Client: The target is an ABM domain-containing protein from Alphaproteobacteria.

Target sequence: MKTESIFRVDKFAVPAQSRDAFMARLQVTHKTLGAADGCVQNLVLEQVSGAGEFNVVTIVEWRDTAAYENARQAAQQRQKENGFDPQSYFRELGIKADLGNYTPMSEGFSSAL

Starting minibinder sequence: SNAAVDLWLTLYEKAGSLEELFDAVVENAGKFNDATREIIVDYFQSQDPELAKKLEAVFESLS

This is the structural model for those sequences.
Amino acid sequence: MKTESIFRVDKFAVPAQSRDAFMARLQVTHKTLGAADGCVQNLVLEQVSGAGEFNVVTIVEWRDTAAYENARQAAQQRQKENGFDPQSYFRELGIKADLGNYTPMSEGFSSAL
Amino acid sequence: SNAAVDLWLTLYEKAGSLEELFDAVVENAGKFNDATREIIVDYFQSQDPELAKKLEAVFESLS
């Protein structure tokens, strides 16, 4: 039985004037995801150097596809119930977002035997 | 299950004020597990320690 982690990696270009509001909300929501069943780890990263456009990166590792899909569906349901549109929120704050899901490349990179 | 986590996030994201959030948490207090209760109390401690104390008492009354 093989399970592969799903890494949700969100990259944000956060303008200075939006930083405090964005980070306050992120701190609550990301801390809470750490208590979710199926969450293996979660990280909030700040750019310290480099030419990349994204100054905040968040990473959530879900144990497997089912854990990720459950979390995704729950988030979508909350957005629907609350009338929340992430695209409008990012636009209002001037945030550029790059949202993606990744899996470890295990062939030749993993010691899982 | 993640019902407690999902409920807290729903309430947090929906509330228009700290007092609305507090009232909603109290109304649903029996639906949170220990890990989520700690997160909620820590949030209120950072916002209004008096509300955090009241909430701790509510959660203790359910134990």

Consultant: All structures and binding effects discussed here are predicted by computation, not measured in a laboratory.

Client: How does the binder mutant D6Q/Y12W fare?

Consultant: It scores far below the start. In the binder's first helix, D6 forms a salt bridge with target R78, and Y12 rests against target V28 and T29. The mutant removes that charge and enlarges the ring. It cannot be placed reliably on the target, and either mutation could be responsible.

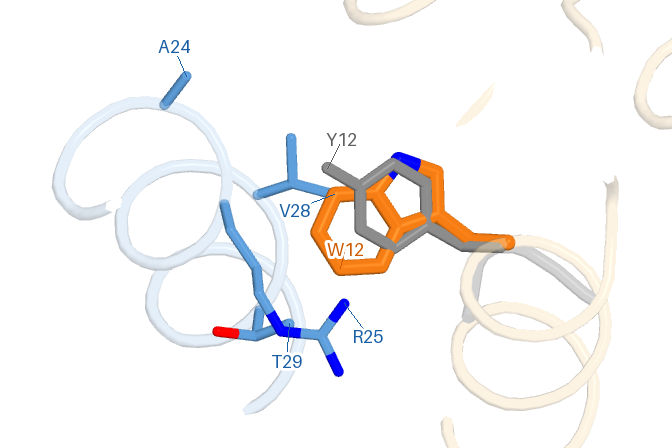
Y12W overlaid on the earlier pose, with the old side chain gray, the new one orange, and target A24, R25, V28 and T29 blue. In every panel, a dashed line is a polar contact in that particular model; the discussion ignores those that don't recur across predictions.

Client: What about K14Y/I39E?

Consultant: A large predicted loss. Binder K14 lies against target N82, while I39, in the third helix, grazes target K31, T32 and A35. With an aromatic ring and an acid in their places, no dependable binding arrangement emerges.

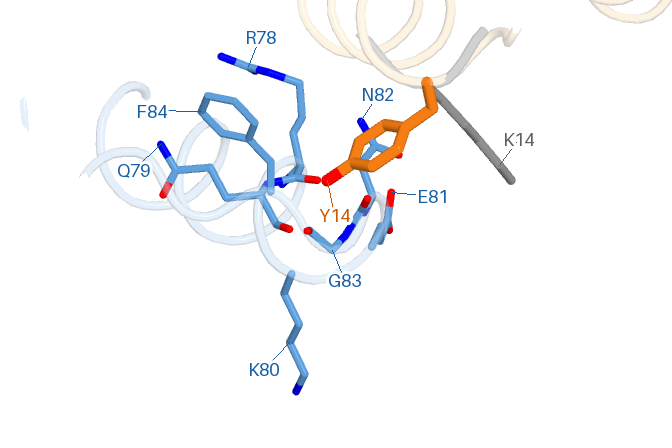
K14Y overlaid on the earlier pose, near target R78, E81, N82 and F84.

Client: And D6W alone?

Consultant: It scores far below the start. Tryptophan cannot keep the salt bridge to target R78, and this mutant has no trustworthy pose to show any compensating contact.

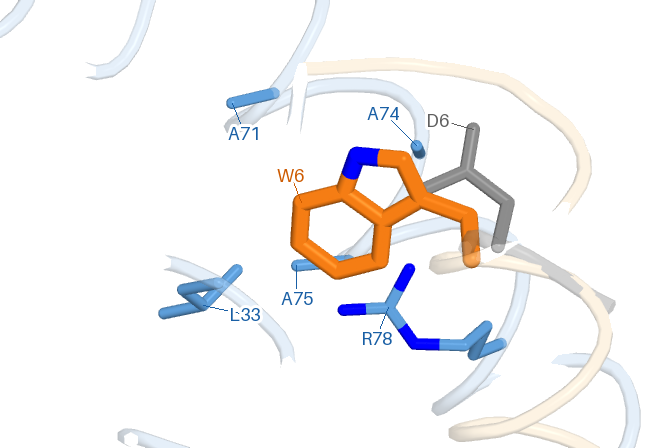
D6W overlaid on the earlier pose, near target L33, A71, A74 and R78.

Client: What does D6G do?

Consultant: It is predicted to weaken binding, and its placement is uncertain. Glycine also gives up the pairing with target R78 and tends to loosen helices. The starting design may depend on that salt bridge.

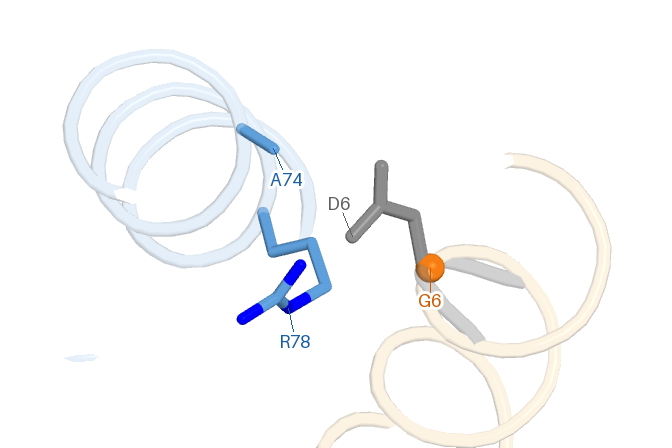
D6G beside target A74 and R78.

Client: How about T10W?

Consultant: A predicted gain, making this the running best. Binder T10 touches target R78 and makes a backbone hydrogen bond to target N82. Tryptophan keeps both, packs against N82 and adds hydrogen bonds to target E81 and N82. Its broad ring and NH group plausibly suit these long polar side chains. Binder W8 also picks up contact with target V28.

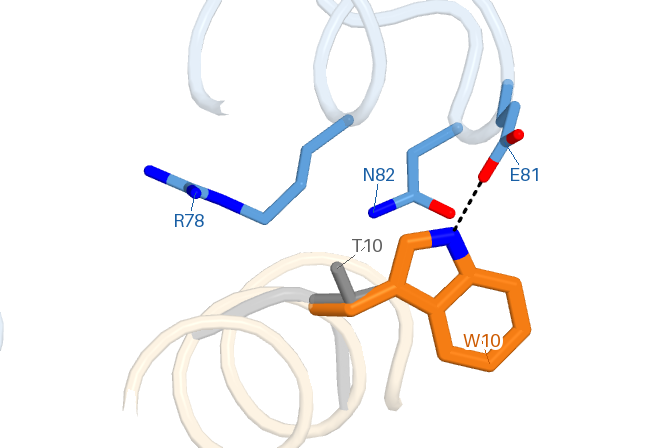
T10W with target R78, E81 and N82.

Client: What happens with T36I?

Consultant: It scores above the running best and is carried forward with T10W. Binder T36, in the third helix, has no consistent target contact, and isoleucine only brushes target T32 and A35. So light a touch hardly explains the gain, though isoleucine may support the helix better.

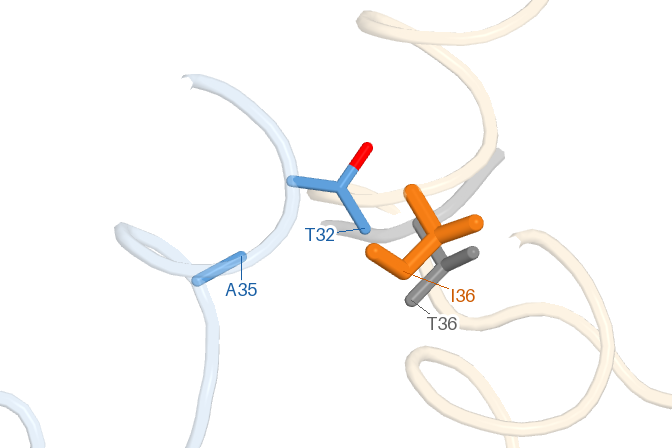
T36I beside target T32 and A35.

Client: And the binder mutations D6W/A35K?

Consultant: Together they are predicted to strengthen binding, and both join the running best. Binder W6 trades the salt bridge with target R78 for nonpolar packing against target L33, A71 and A74, plus a hydrogen bond to N70. Binder K35 settles against target A35, which its alanine predecessor only grazes.

This mutant cannot apportion the credit. Since D6W alone is a large predicted loss on the start, its effect seems to depend on the other mutations. Perhaps binder W10 provides enough anchoring to make the salt bridge dispensable.

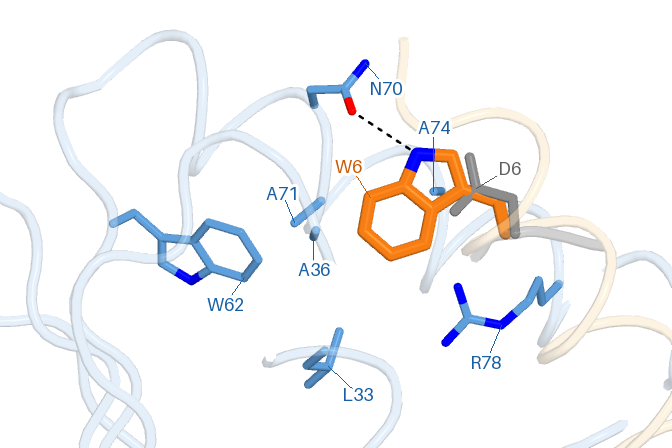
D6W among target L33, N70, A71, A74 and R78.

Client: Where does E13R land?

Consultant: Far below the running best. Binder E13, in the first helix, supplies the remaining salt bridge to target R78. Arginine reverses the charge, so repulsion is a likely reason that the mutant finds no convincing position.

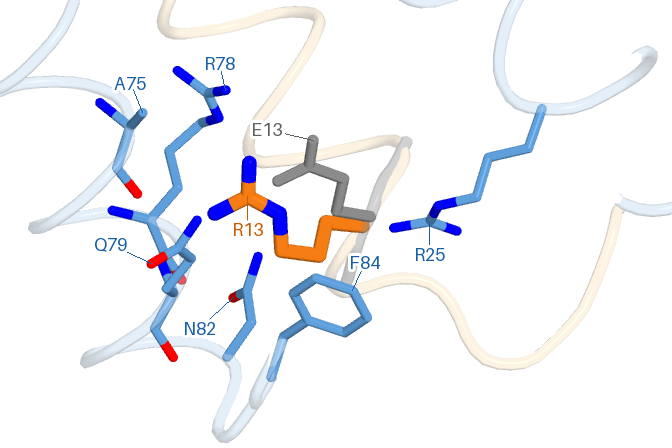
E13R overlaid on the earlier pose, near target R25, R78 and N82.

Client: What is the prediction for W6M?

Consultant: A large predicted loss. Methionine touches target A74, A75 and R78, but gives up tryptophan's contacts with L33, A71 and N70. Target N82 also loses its backbone hydrogen bond with binder W10 and its packing with binder K14. Being hydrophobic is apparently not enough at position 6.

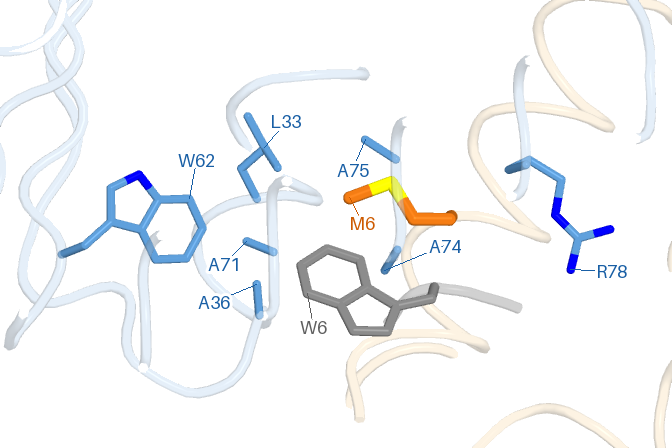
W6M with target L33, A71, A74, A75 and R78.

Client: How does V5L/I39L compare?

Consultant: It scores far below the running best. Binder V5 touches target A36, and leucine adds target T32 and A35, while position 39 stays against target K31. However, the binder shifts: W6 loses its hydrogen bond to target N70, and W10 loses its packing and backbone hydrogen bond with target N82. The extra local contact seems to come at the expense of both tryptophans.

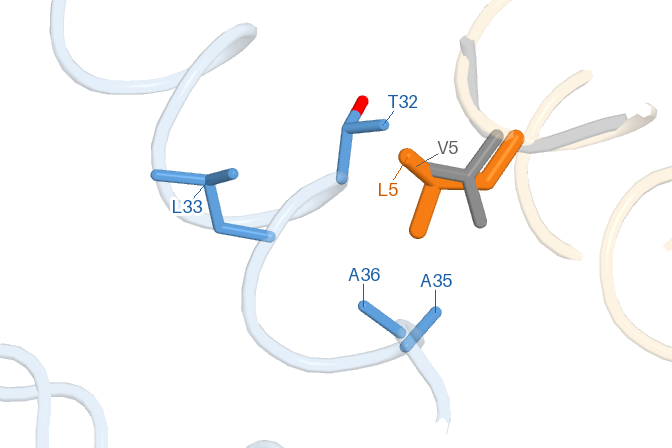
V5L beside target T32, L33, A35 and A36.

Client: What about Y12N/K14T?

Consultant: This pair is predicted to weaken binding greatly. Binder Y12 covers target V28, and K14 meets target N82. Shorter polar side chains may reach neither, but without a reliable pose that remains an inference.

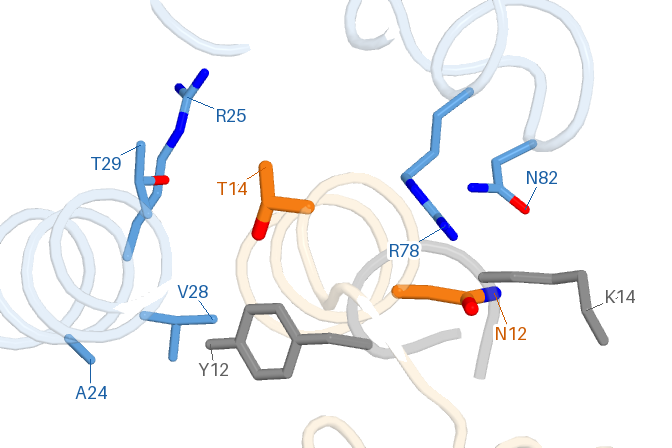
Y12N/K14T with target V28, T29, R78 and N82.

Client: And W6V/I39Y?

Consultant: It scores far below the running best, with no credible placement. Valine is probably too small to span target L33, A71 and A74 as binder W6 does, and its side chain cannot hydrogen-bond to target N70. Tyrosine also adds bulk where binder I39 meets target K31, so the blame may be shared.

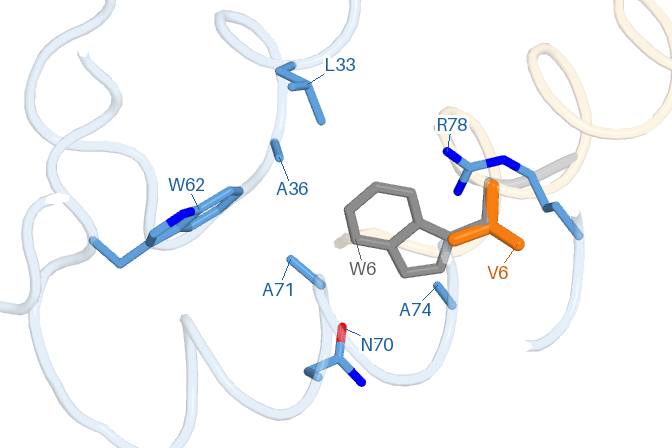
W6V overlaid on the earlier pose, near target L33, N70, A71 and A74.

Client: What comes of N2D/L9E?

Consultant: A large predicted loss, leaving the binder's position unresolved. Binder N2, in a loop, touches target A36 and D37 and hydrogen-bonds to the D37 backbone. Binder L9 nestles among target T29, T32 and R78. Aspartate might repel D37, and glutamate might be costly to bury, but the two effects are not separated.

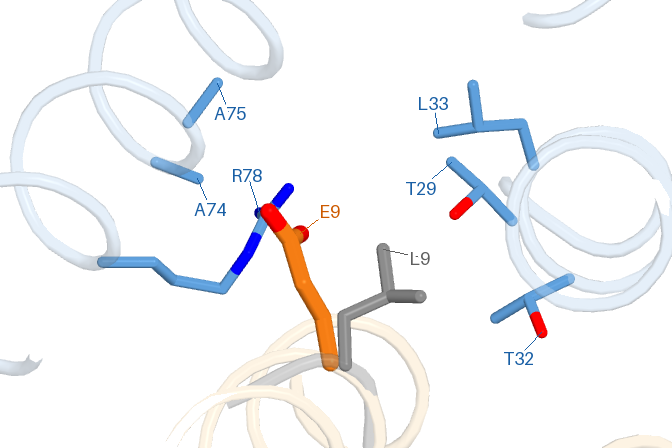
L9E overlaid on the earlier pose, near target T29, T32, L33 and R78.

Client: How does W10L/D42A do?

Consultant: It scores below the running best. Leucine lies against target R78 and E81 but lacks tryptophan's hydrogen bonds to E81 and N82. In the binder's third helix, alanine removes the salt bridge between D42 and target K31. Either loss of polar contact could matter.

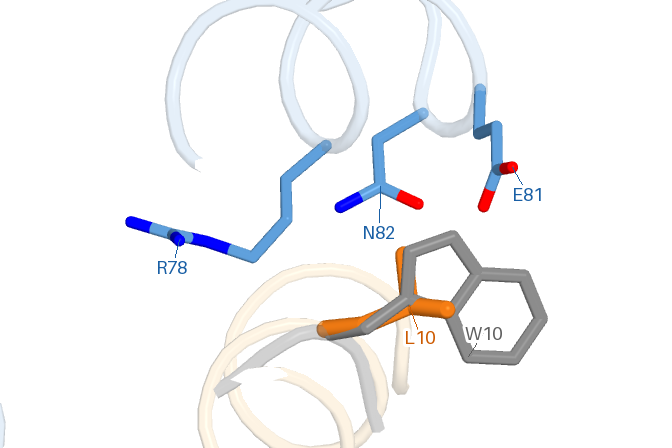
W10L beside target R78, E81 and N82.

Client: What about E13K/K14Y?

Consultant: It is predicted to weaken binding sharply, and no reliable complex emerges. Lysine replaces the acid paired with target R78, and tyrosine replaces the lysine against target N82. The result echoes E13R, although K14Y may contribute too.

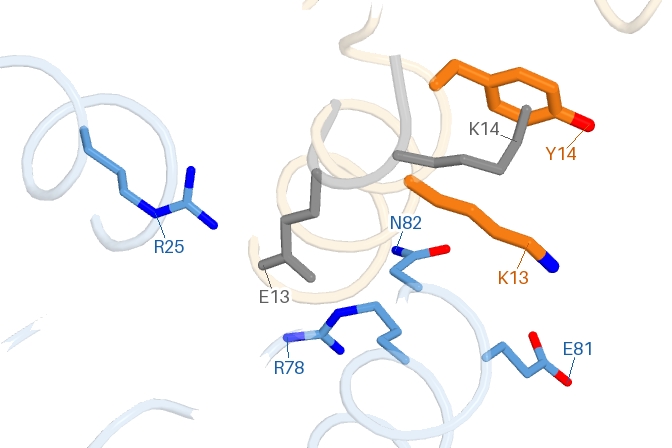
E13K/K14Y overlaid on the earlier pose, near target R25, R78, E81 and N82.

Client: And W6D?

Consultant: A predicted loss. Aspartate restores the salt bridge to target R78 but surrenders the packing with target L33, A71 and A74 and the hydrogen bond to N70. This isolates position 6: in this background, the predictions prefer tryptophan. The drop is smaller than for methionine, perhaps because the salt bridge partly compensates.

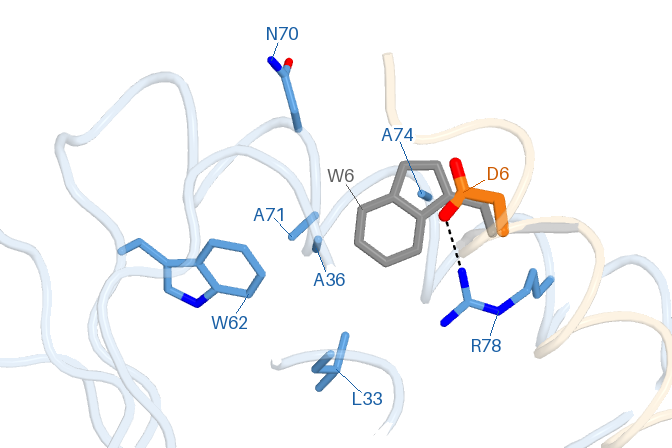
W6D among target L33, N70, A71, A74 and R78.

Client: What does W10V/I39M give?

Consultant: It scores below the running best. Valine keeps the contact with target R78 and the backbone hydrogen bond to N82, but loses tryptophan's other interactions with E81 and N82. Methionine touches target T32 as well as K31, while binder D42 loses its salt bridge to K31. Neither mutation can be blamed alone.

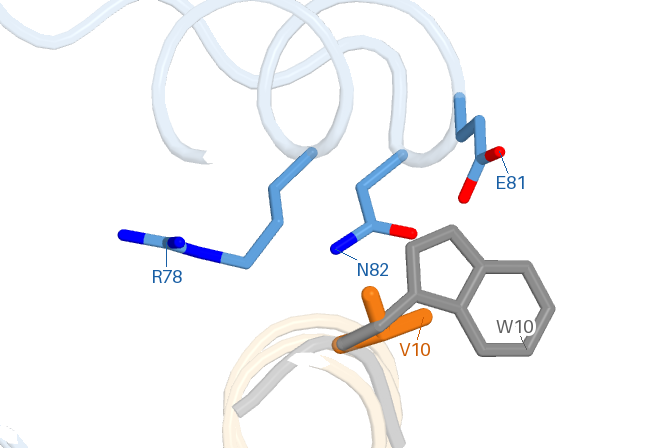
W10V with target R78, E81 and N82.

Client: Which design is best overall?

Consultant: The one carrying D6W/T10W/A35K/T36I, which scores far above the start and has a confidently predicted interface.

Its sequence: SNAAVWLWLWLYEKAGSLEELFDAVVENAGKFNDKIREIIVDYFQSQDPELAKKLEAVFESLS

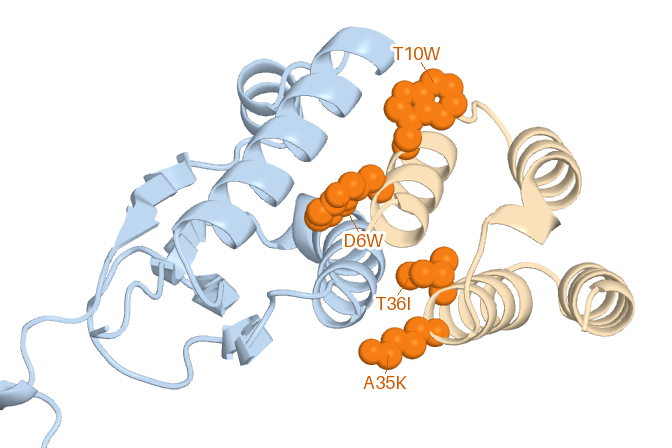
The final complex, with the target pale blue, the binder pale orange, and side chains that differ from the start as orange spheres.

Client: What does this target want from a binder?

Consultant: The predictions favor a first helix carrying two tryptophans. W10 lies against target R78 and hydrogen-bonds to E81 and N82. W6 covers target L33, A71 and A74 and hydrogen-bonds to N70, though it is favored only alongside the other retained mutations. They also favor an acid at binder position 13, paired with target R78, and isoleucine over threonine at 36.

Other preferences rest on contacts or paired mutations, so they are less certain. Binder L9 offers a nonpolar side chain to target T29, T32 and R78, binder Y12 and Y43 put rings against target V28, and binder W8 hydrogen-bonds to target T32. Binder I39 and the acidic D42 hold target K31. Binder N2, V5, K14 and K35 meet target D37, A36, N82 and A35, respectively.

The predictions disfavor a positive charge at position 13 and the smaller replacements tried for either tryptophan. Paired mutations also caution against acids at 2, 9 or 39, replacing Y12 or K14, and conservative swaps that add contact but shift the binder away from its hydrogen bonds.